Researcher: The target is phage tail assembly chaperone G from Bacillaceae: MIKLTLRNPETGKNNTYTETFVSSRHLREVVEFGTKTEKGELNEVEQLDEMITIVASAFSSENVTYDSILDGLSSNKLNETLDGIMTQILGGSDEDDESGKQKAEHTKSH

The binder starts as this nanobody: DVQLVESGGGLVQPGGSLRLSCAASESLFKFLFMAWYRQGPGEQRELVAVISKGGPTSYADSVKGRFTISRDNAKNMVYLLMSNLRPEDTAVYYCNRIEADPWGQGTQVTVSS

Where do they meet, numbering sequentially along each chain?

Modeller: On a mostly helical target surface, where hydrophobic Val30, Phe33, Met86 and Leu90 lie among polar Glu38, Asp83, Thr87 and Gln88. Every structure and binding effect discussed here is computed, not measured.

Researcher: Does the design with Phe31 to Val and Ser52 to Leu hold the target more tightly?

Modeller: Seemingly not; its predicted grip loosens greatly. Binder Phe31 in CDR1 rests against target Glu38, and Ser52 in CDR2 hydrogen-bonds to target Asp83. Valine offers less surface and leucine lacks a hydroxyl, so either could explain why no reliable binding arrangement emerges.

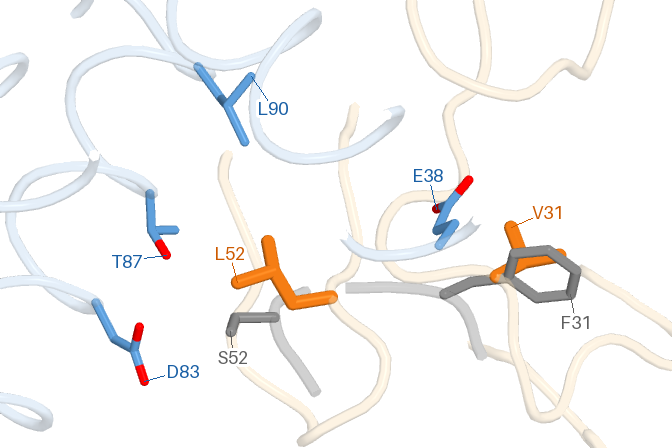
Phe31 to Val and Ser52 to Leu near target Glu38 and Asp83, with old side chains gray, new ones orange and target residues blue. Throughout, dashed lines are the polar contacts of just the one model drawn; some don't hold up in repeat predictions, and the text doesn't count them.

Researcher: Do Ile51 to Ser and Tyr59 to Phe push affinity up or down?

Modeller: Far down, in the prediction, with no dependable placement on the target. Neither original CDR2 residue makes a steady contact, so contacts don't explain it. Ile51 may support the nanobody's fold.

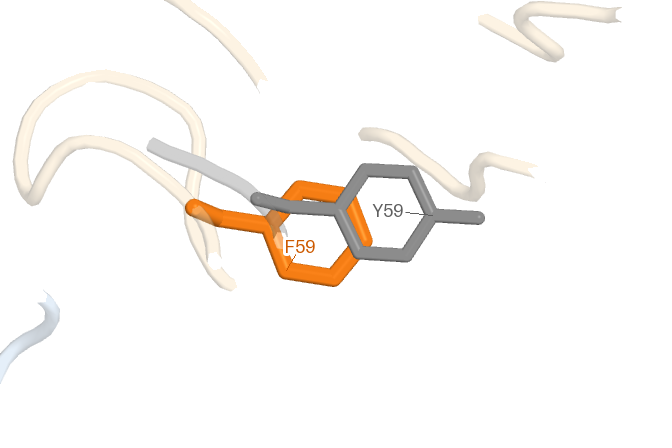
Tyr59 to Phe, with no target residue close enough to draw.

Researcher: With Pro56 to Gln and Ser58 to Ala, does it bind more tightly than the incumbent?

Modeller: Yes, more tightly as modelled, so both are kept. The binder shifts, yet these CDR2 positions keep their target partners: Asp83, Gly84 and Thr87 for position 56, Thr87 and Gln88 for 58. The loop may sit more comfortably, though neither mutation can be credited alone.

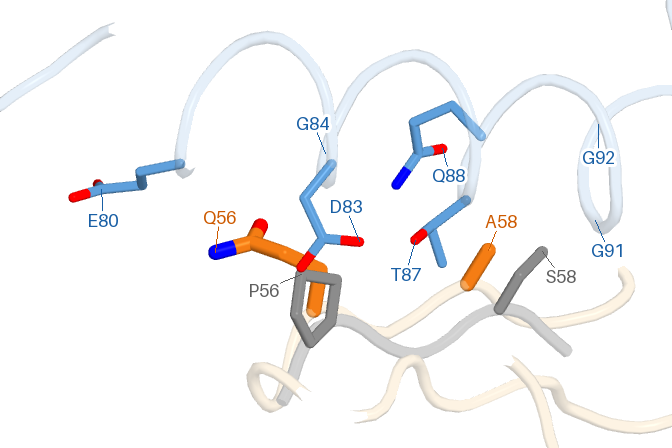
Pro56 to Gln and Ser58 to Ala near target Asp83, Gly84, Thr87 and Gln88.

Researcher: Do Ala58 to Asn and Ile98 to Phe tighten the hold?

Modeller: Seemingly not; the computed grip loosens. Asn58 adds hydrogen bonds to target Gln88 and reaches Gly91, while Phe98 in CDR3 adds target Leu27 to Val31 and Leu90. The extra contacts don't account for a loss; crowding or the cost of burying an amide might.

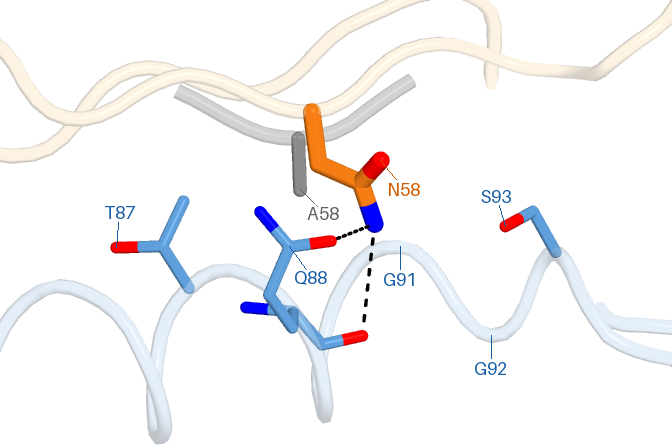
Ala58 to Asn near target Thr87, Gln88 and Gly91.

Researcher: Which way do Phe33 to Leu and Gln56 to Leu move affinity?

Modeller: Sharply down, by prediction, leaving no trustworthy complex. The binder's Phe33, in CDR1, covers target Val30, Met86, Thr87 and Leu90, a patch leucine may fill poorly. Replacing Gln56 also removes a polar group beside target Asp83.

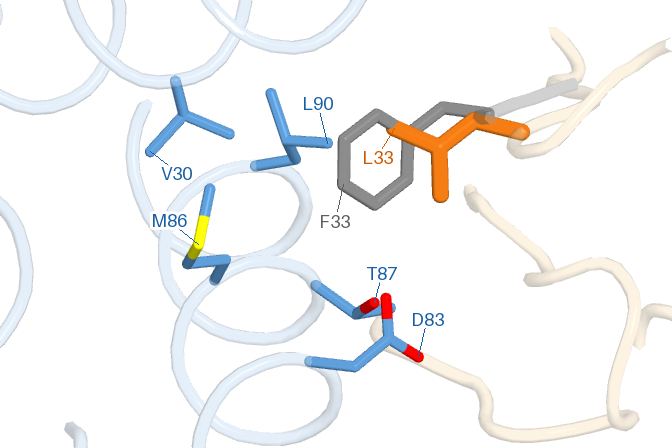
Binder Phe33 to Leu near target Val30, Met86, Thr87 and Leu90.

Researcher: Does binder Phe33 to Tyr, alone, bind more tightly than the incumbent?

Modeller: Yes, it is predicted to, and it carries forward. The binder repositions, with the ring keeping target Val30 and Leu90 but leaving Met86 and Thr87. The new hydroxyl shows no hydrogen bond, so the benefit may come from the altered seating.

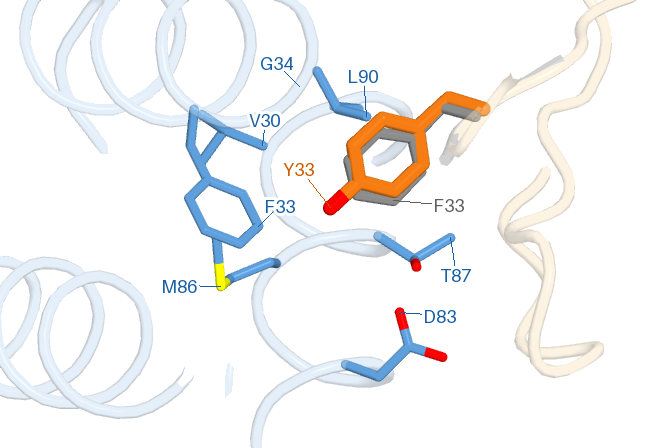
Binder Phe33 to Tyr near target Val30, Met86, Thr87 and Leu90.

Researcher: Is the hold firmer with Leu32 to Tyr and Ala100 to Gly?

Modeller: Seemingly yes, as computed, and both stay. In CDR1, Leu32 touches only target Phe33. Tyr32 also meets target Thr37, hydrogen-bonds to Asp83 and makes a backbone hydrogen bond to Glu38; a ring with a polar tip plausibly suits this mixed surface. Binder Arg97 gains a salt bridge to target Glu38 too. Position 100 in CDR3 has no steady contact either way, but could contribute indirectly.

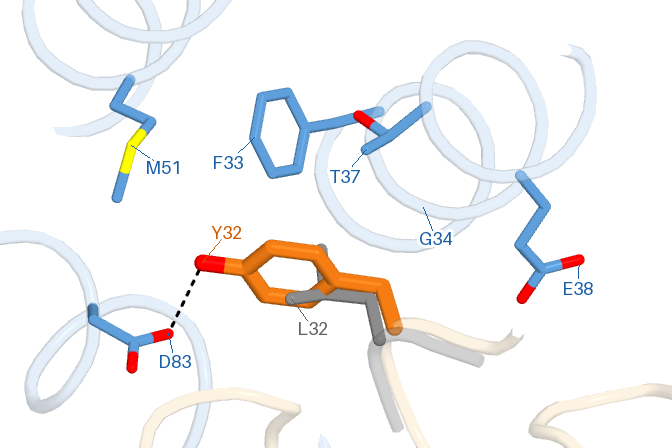
Leu32 to Tyr near target Phe33, Thr37, Glu38 and Asp83.

Researcher: I'd welcome your opinion on Tyr32 to Phe with Tyr33 to His: affinity up or down?

Modeller: Steeply down in the prediction, with no credible docking. Phe32 lacks a hydroxyl to offer target Asp83. Histidine is smaller and more polar than Tyr33, which lies against target Val30, Gly34 and Leu90. Either change could be responsible.

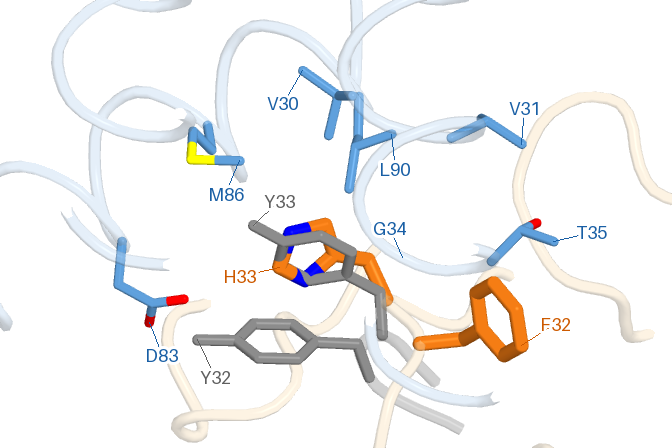
Tyr32 to Phe and Tyr33 to His near target Val30, Gly34, Asp83 and Leu90.

Researcher: Do Tyr33 to Thr and Val50 to Ile give tighter binding than the incumbent's?

Modeller: No, much weaker predicted binding, and the placement becomes uncertain. Binder Tyr33 and CDR2's Val50 both lean on target Leu90. Threonine probably leaves a gap there, while isoleucine may crowd it.

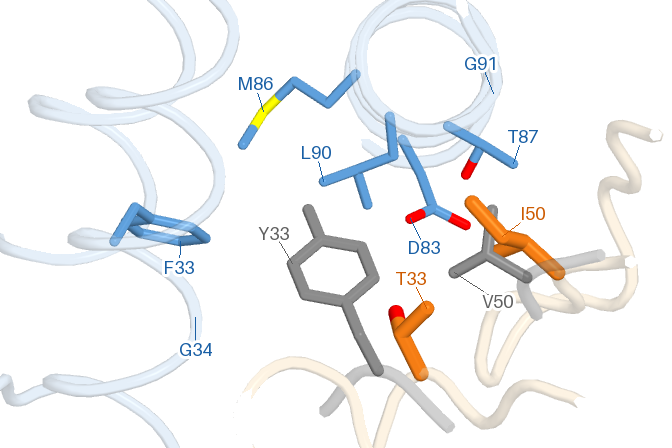
Tyr33 to Thr and Val50 to Ile near target Gly34, Thr87 and Leu90.

Researcher: Does the design with Phe29 to Ala and Lys53 to Leu hold on harder?

Modeller: Seemingly yes, by prediction, making it the incumbent. Neither position, in CDR1 and CDR2 respectively, steadily touches the target before or after. Binder Arg97 now packs against target Glu38, which suggests an indirect adjustment of the loops.

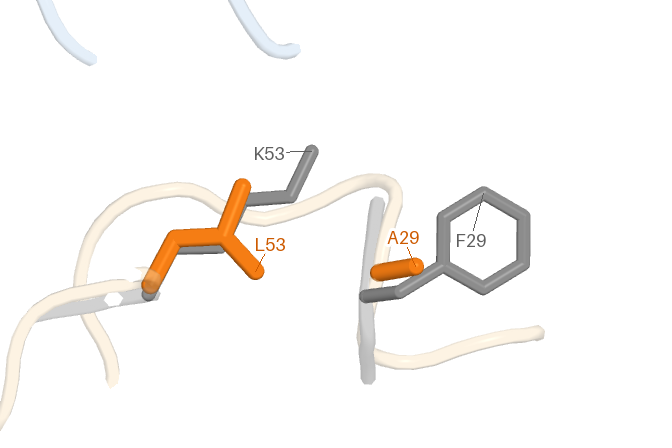
Phe29 to Ala and Lys53 to Leu, with no target residue close enough to draw.

Researcher: Does Thr57 to Ser raise or lower affinity?

Modeller: Neither, it seems from the prediction, so Thr57 stays. This CDR2 residue trades a backbone hydrogen bond to target Gln88 for a glancing contact with Thr87, and binder Ile98 leaves target Leu90. Those losses are apparently tolerable.

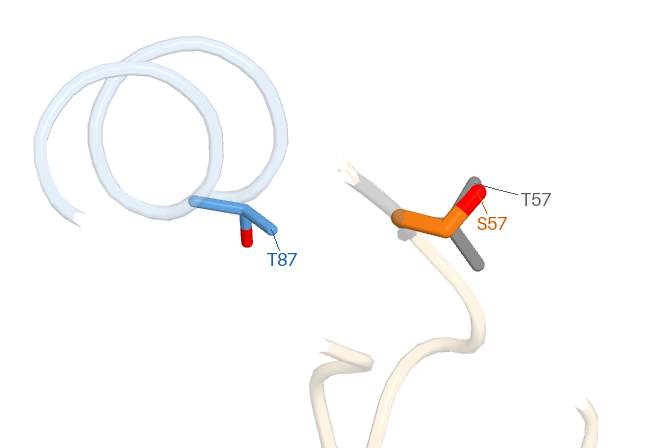
Thr57 to Ser near target Thr87.

Researcher: With Tyr33 to Gln and Gly54 to Glu, is binding tighter than the incumbent's?

Modeller: No, it is modelled as far weaker. Gln33 keeps target Leu90 but loses Val30 and Gly34, again suggesting a need for a large ring. In CDR2, Gly54 only grazes target Asp83, whereas Glu54 presses against it, possibly bringing repulsion.

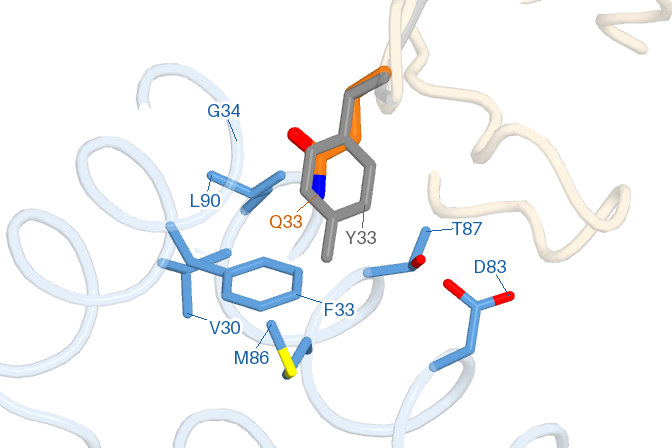
Tyr33 to Gln near target Val30, Gly34 and Leu90.

Researcher: Do Phe31 to Asn and Val50 to Thr strengthen the grip?

Modeller: Seemingly not; the computed grip slackens greatly. Asn31 replaces ring packing against target Glu38 with a hydrogen bond. Thr50 still meets target Leu90, but brings a hydroxyl to a hydrophobic contact. The new bond probably cannot repay the lost nonpolar surface.

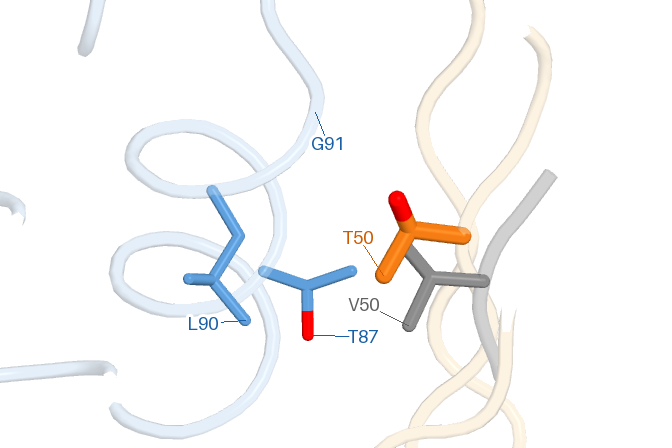
Val50 to Thr near target Thr87, Leu90 and Gly91.

Researcher: Where do Tyr32 to Asn and Ser52 to Asn take affinity?

Modeller: Far down, as predicted. Asn32 loses target Phe33 and Thr37 and only skims Asp83. Asn52 keeps a hydrogen bond to target Asp83 and adds one to Thr87, while binder Gln56 exchanges packing against target Asp83 and Thr87 for bonds to the backbone of Glu80 and Gly84. Again, hydrogen bonds seem a poor substitute for packing.

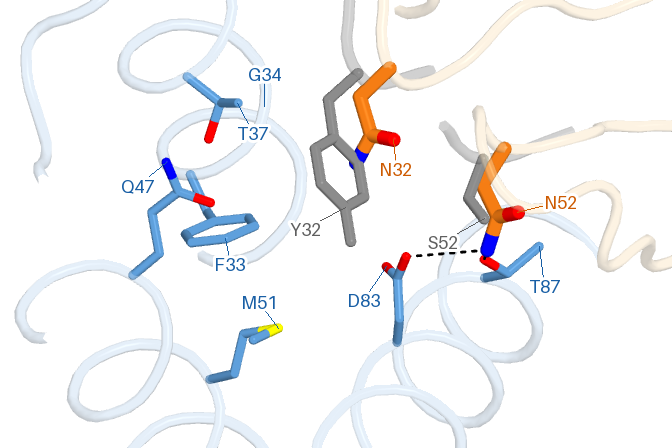
Tyr32 to Asn and Ser52 to Asn near target Phe33, Thr37, Asp83 and Thr87.

Researcher: Does the design with Tyr59 to Asn and Ile98 to Leu bind more tightly than the incumbent?

Modeller: No, about as tightly by prediction, and neither is kept. Position 59 stays peripheral, brushing target Gly91 and now Ser93. Leu98 preserves the contacts with target Val31 and Leu90, as suits a similar aliphatic side chain.

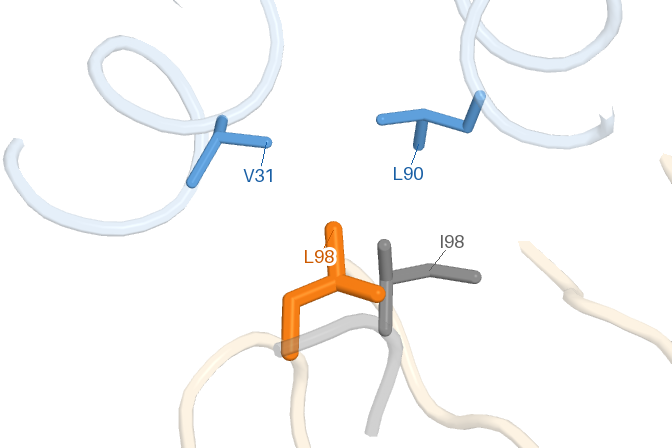
Ile98 to Leu near target Val31 and Leu90.

Researcher: Is the target held more tightly with Tyr32 to Gly and Gly54 to Leu?

Modeller: Seemingly not; the modelled hold is far looser. Gly32 gives up the tyrosine's packing and its hydrogen bond to target Asp83, merely grazing Glu38. Binder Arg97 also stops packing against that glutamate. Leu54 puts a hydrophobic group against target Asp83, probably a poor match.

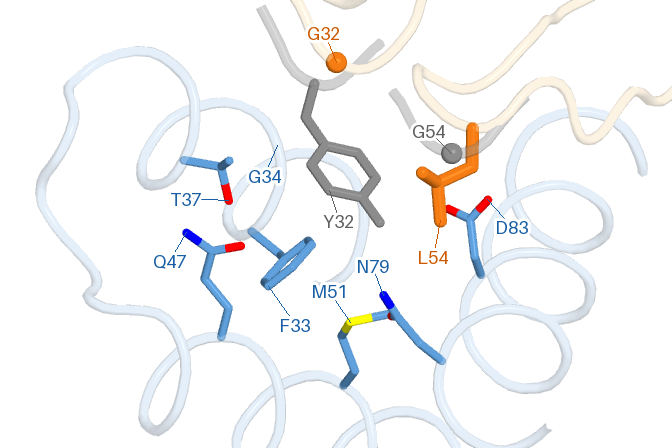
Tyr32 to Gly and Gly54 to Leu near target Phe33, Thr37 and Asp83.

Researcher: Would you expect Ser52 to Thr and Arg97 to Glu to push affinity up or down?

Modeller: Down, by a large predicted margin. Thr52 retains the hydrogen bond to target Asp83 and adds packing there and at Thr87. In CDR3, Glu97 replaces the salt bridge to target Glu38 with neighbouring negative charges. That is the likelier cause, although it isn't isolated.

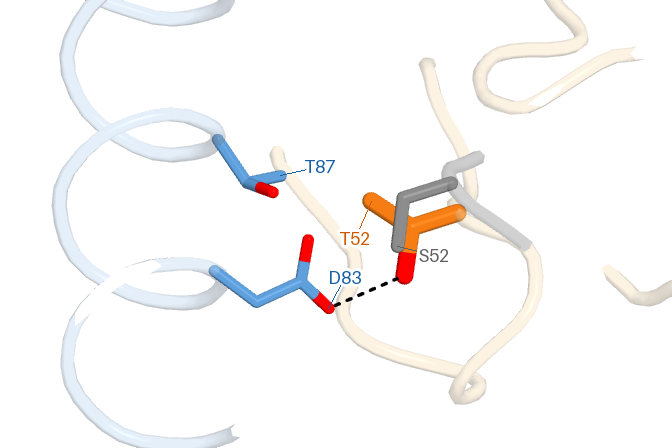
Ser52 to Thr near target Asp83 and Thr87.

Researcher: Do Lys30 to Phe and Gly54 to Leu make a tighter binder than the incumbent?

Modeller: No, a weaker one, as computed. In CDR1, Lys30 skims target Thr37 and Glu38, and Phe30 skims only Glu38. Leu54 again abuts target Asp83, and binder Arg97 again loses its packing. The repetition casts suspicion on leucine, though removing a positive charge near target Glu38 may matter too.

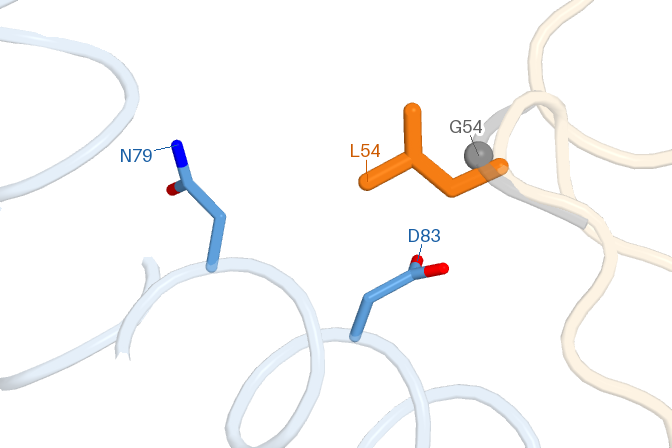
Gly54 to Leu near target Asn79 and Asp83.

Researcher: Does Ala58 to Ile give a firmer hold?

Modeller: Seemingly not; the predicted grip loosens. Ala58 fits against target Thr87, Gln88 and Gly91, whereas isoleucine loses Gln88 and the binder moves. Binder Val50 parts from target Leu90, and binder Thr57 loses its backbone hydrogen bond. The extra bulk probably displaces CDR2.

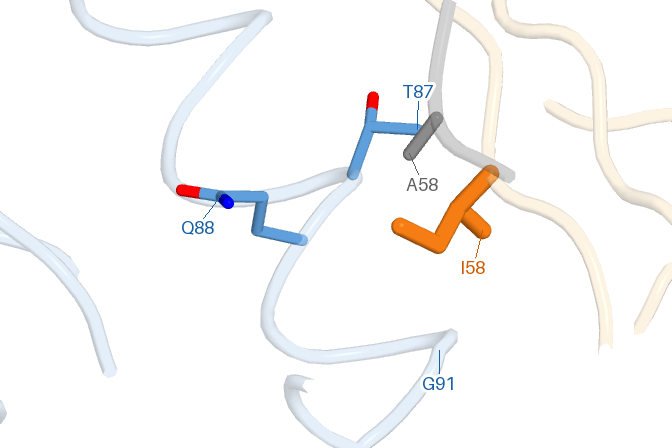
Ala58 to Ile near target Thr87, Gln88 and Gly91.

Researcher: Which design is best overall?

Modeller: The one carrying Phe29 to Ala, Leu32 to Tyr, Phe33 to Tyr, Lys53 to Leu, Pro56 to Gln, Ser58 to Ala and Ala100 to Gly. It is predicted to bind far better than the start, with a confidently modelled interface: DVQLVESGGGLVQPGGSLRLSCAASESLAKFYYMAWYRQGPGEQRELVAVISLGGQTAYADSVKGRFTISRDNAKNMVYLLMSNLRPEDTAVYYCNRIEGDPWGQGTQVTVSS

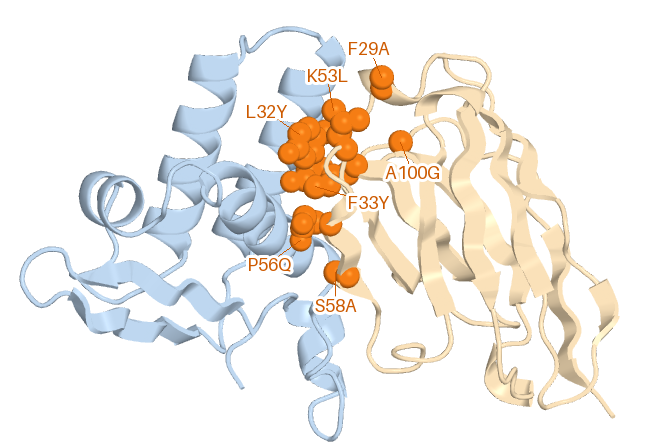
The final complex, with the target pale blue, the binder pale orange and side chains that differ from the start as orange spheres.

Researcher: What does this target want from a binder?

Modeller: The predictions favor an aromatic CDR1: Phe31 against target Glu38, Tyr32 spanning target Phe33, Thr37 and Asp83, and Tyr33 over target Val30, Gly34 and Leu90. Only Tyr33's benefit is isolated; support for the other two comes from paired mutations.

Around those rings, they favor partners for the target's acids, Arg97 for target Glu38 and Ser52 for target Asp83, plus aliphatic side chains at binder positions 50 and 98 around target Leu90. CDR2 appears to fit best with Gln56 along the helix and small residues at 54 and 58.

They argue against shrinking the rings, placing negative charge beside the target's acids, or adding bulk at 54 and 58. Nor do they reward extra hydrogen bonds gained at the expense of packing.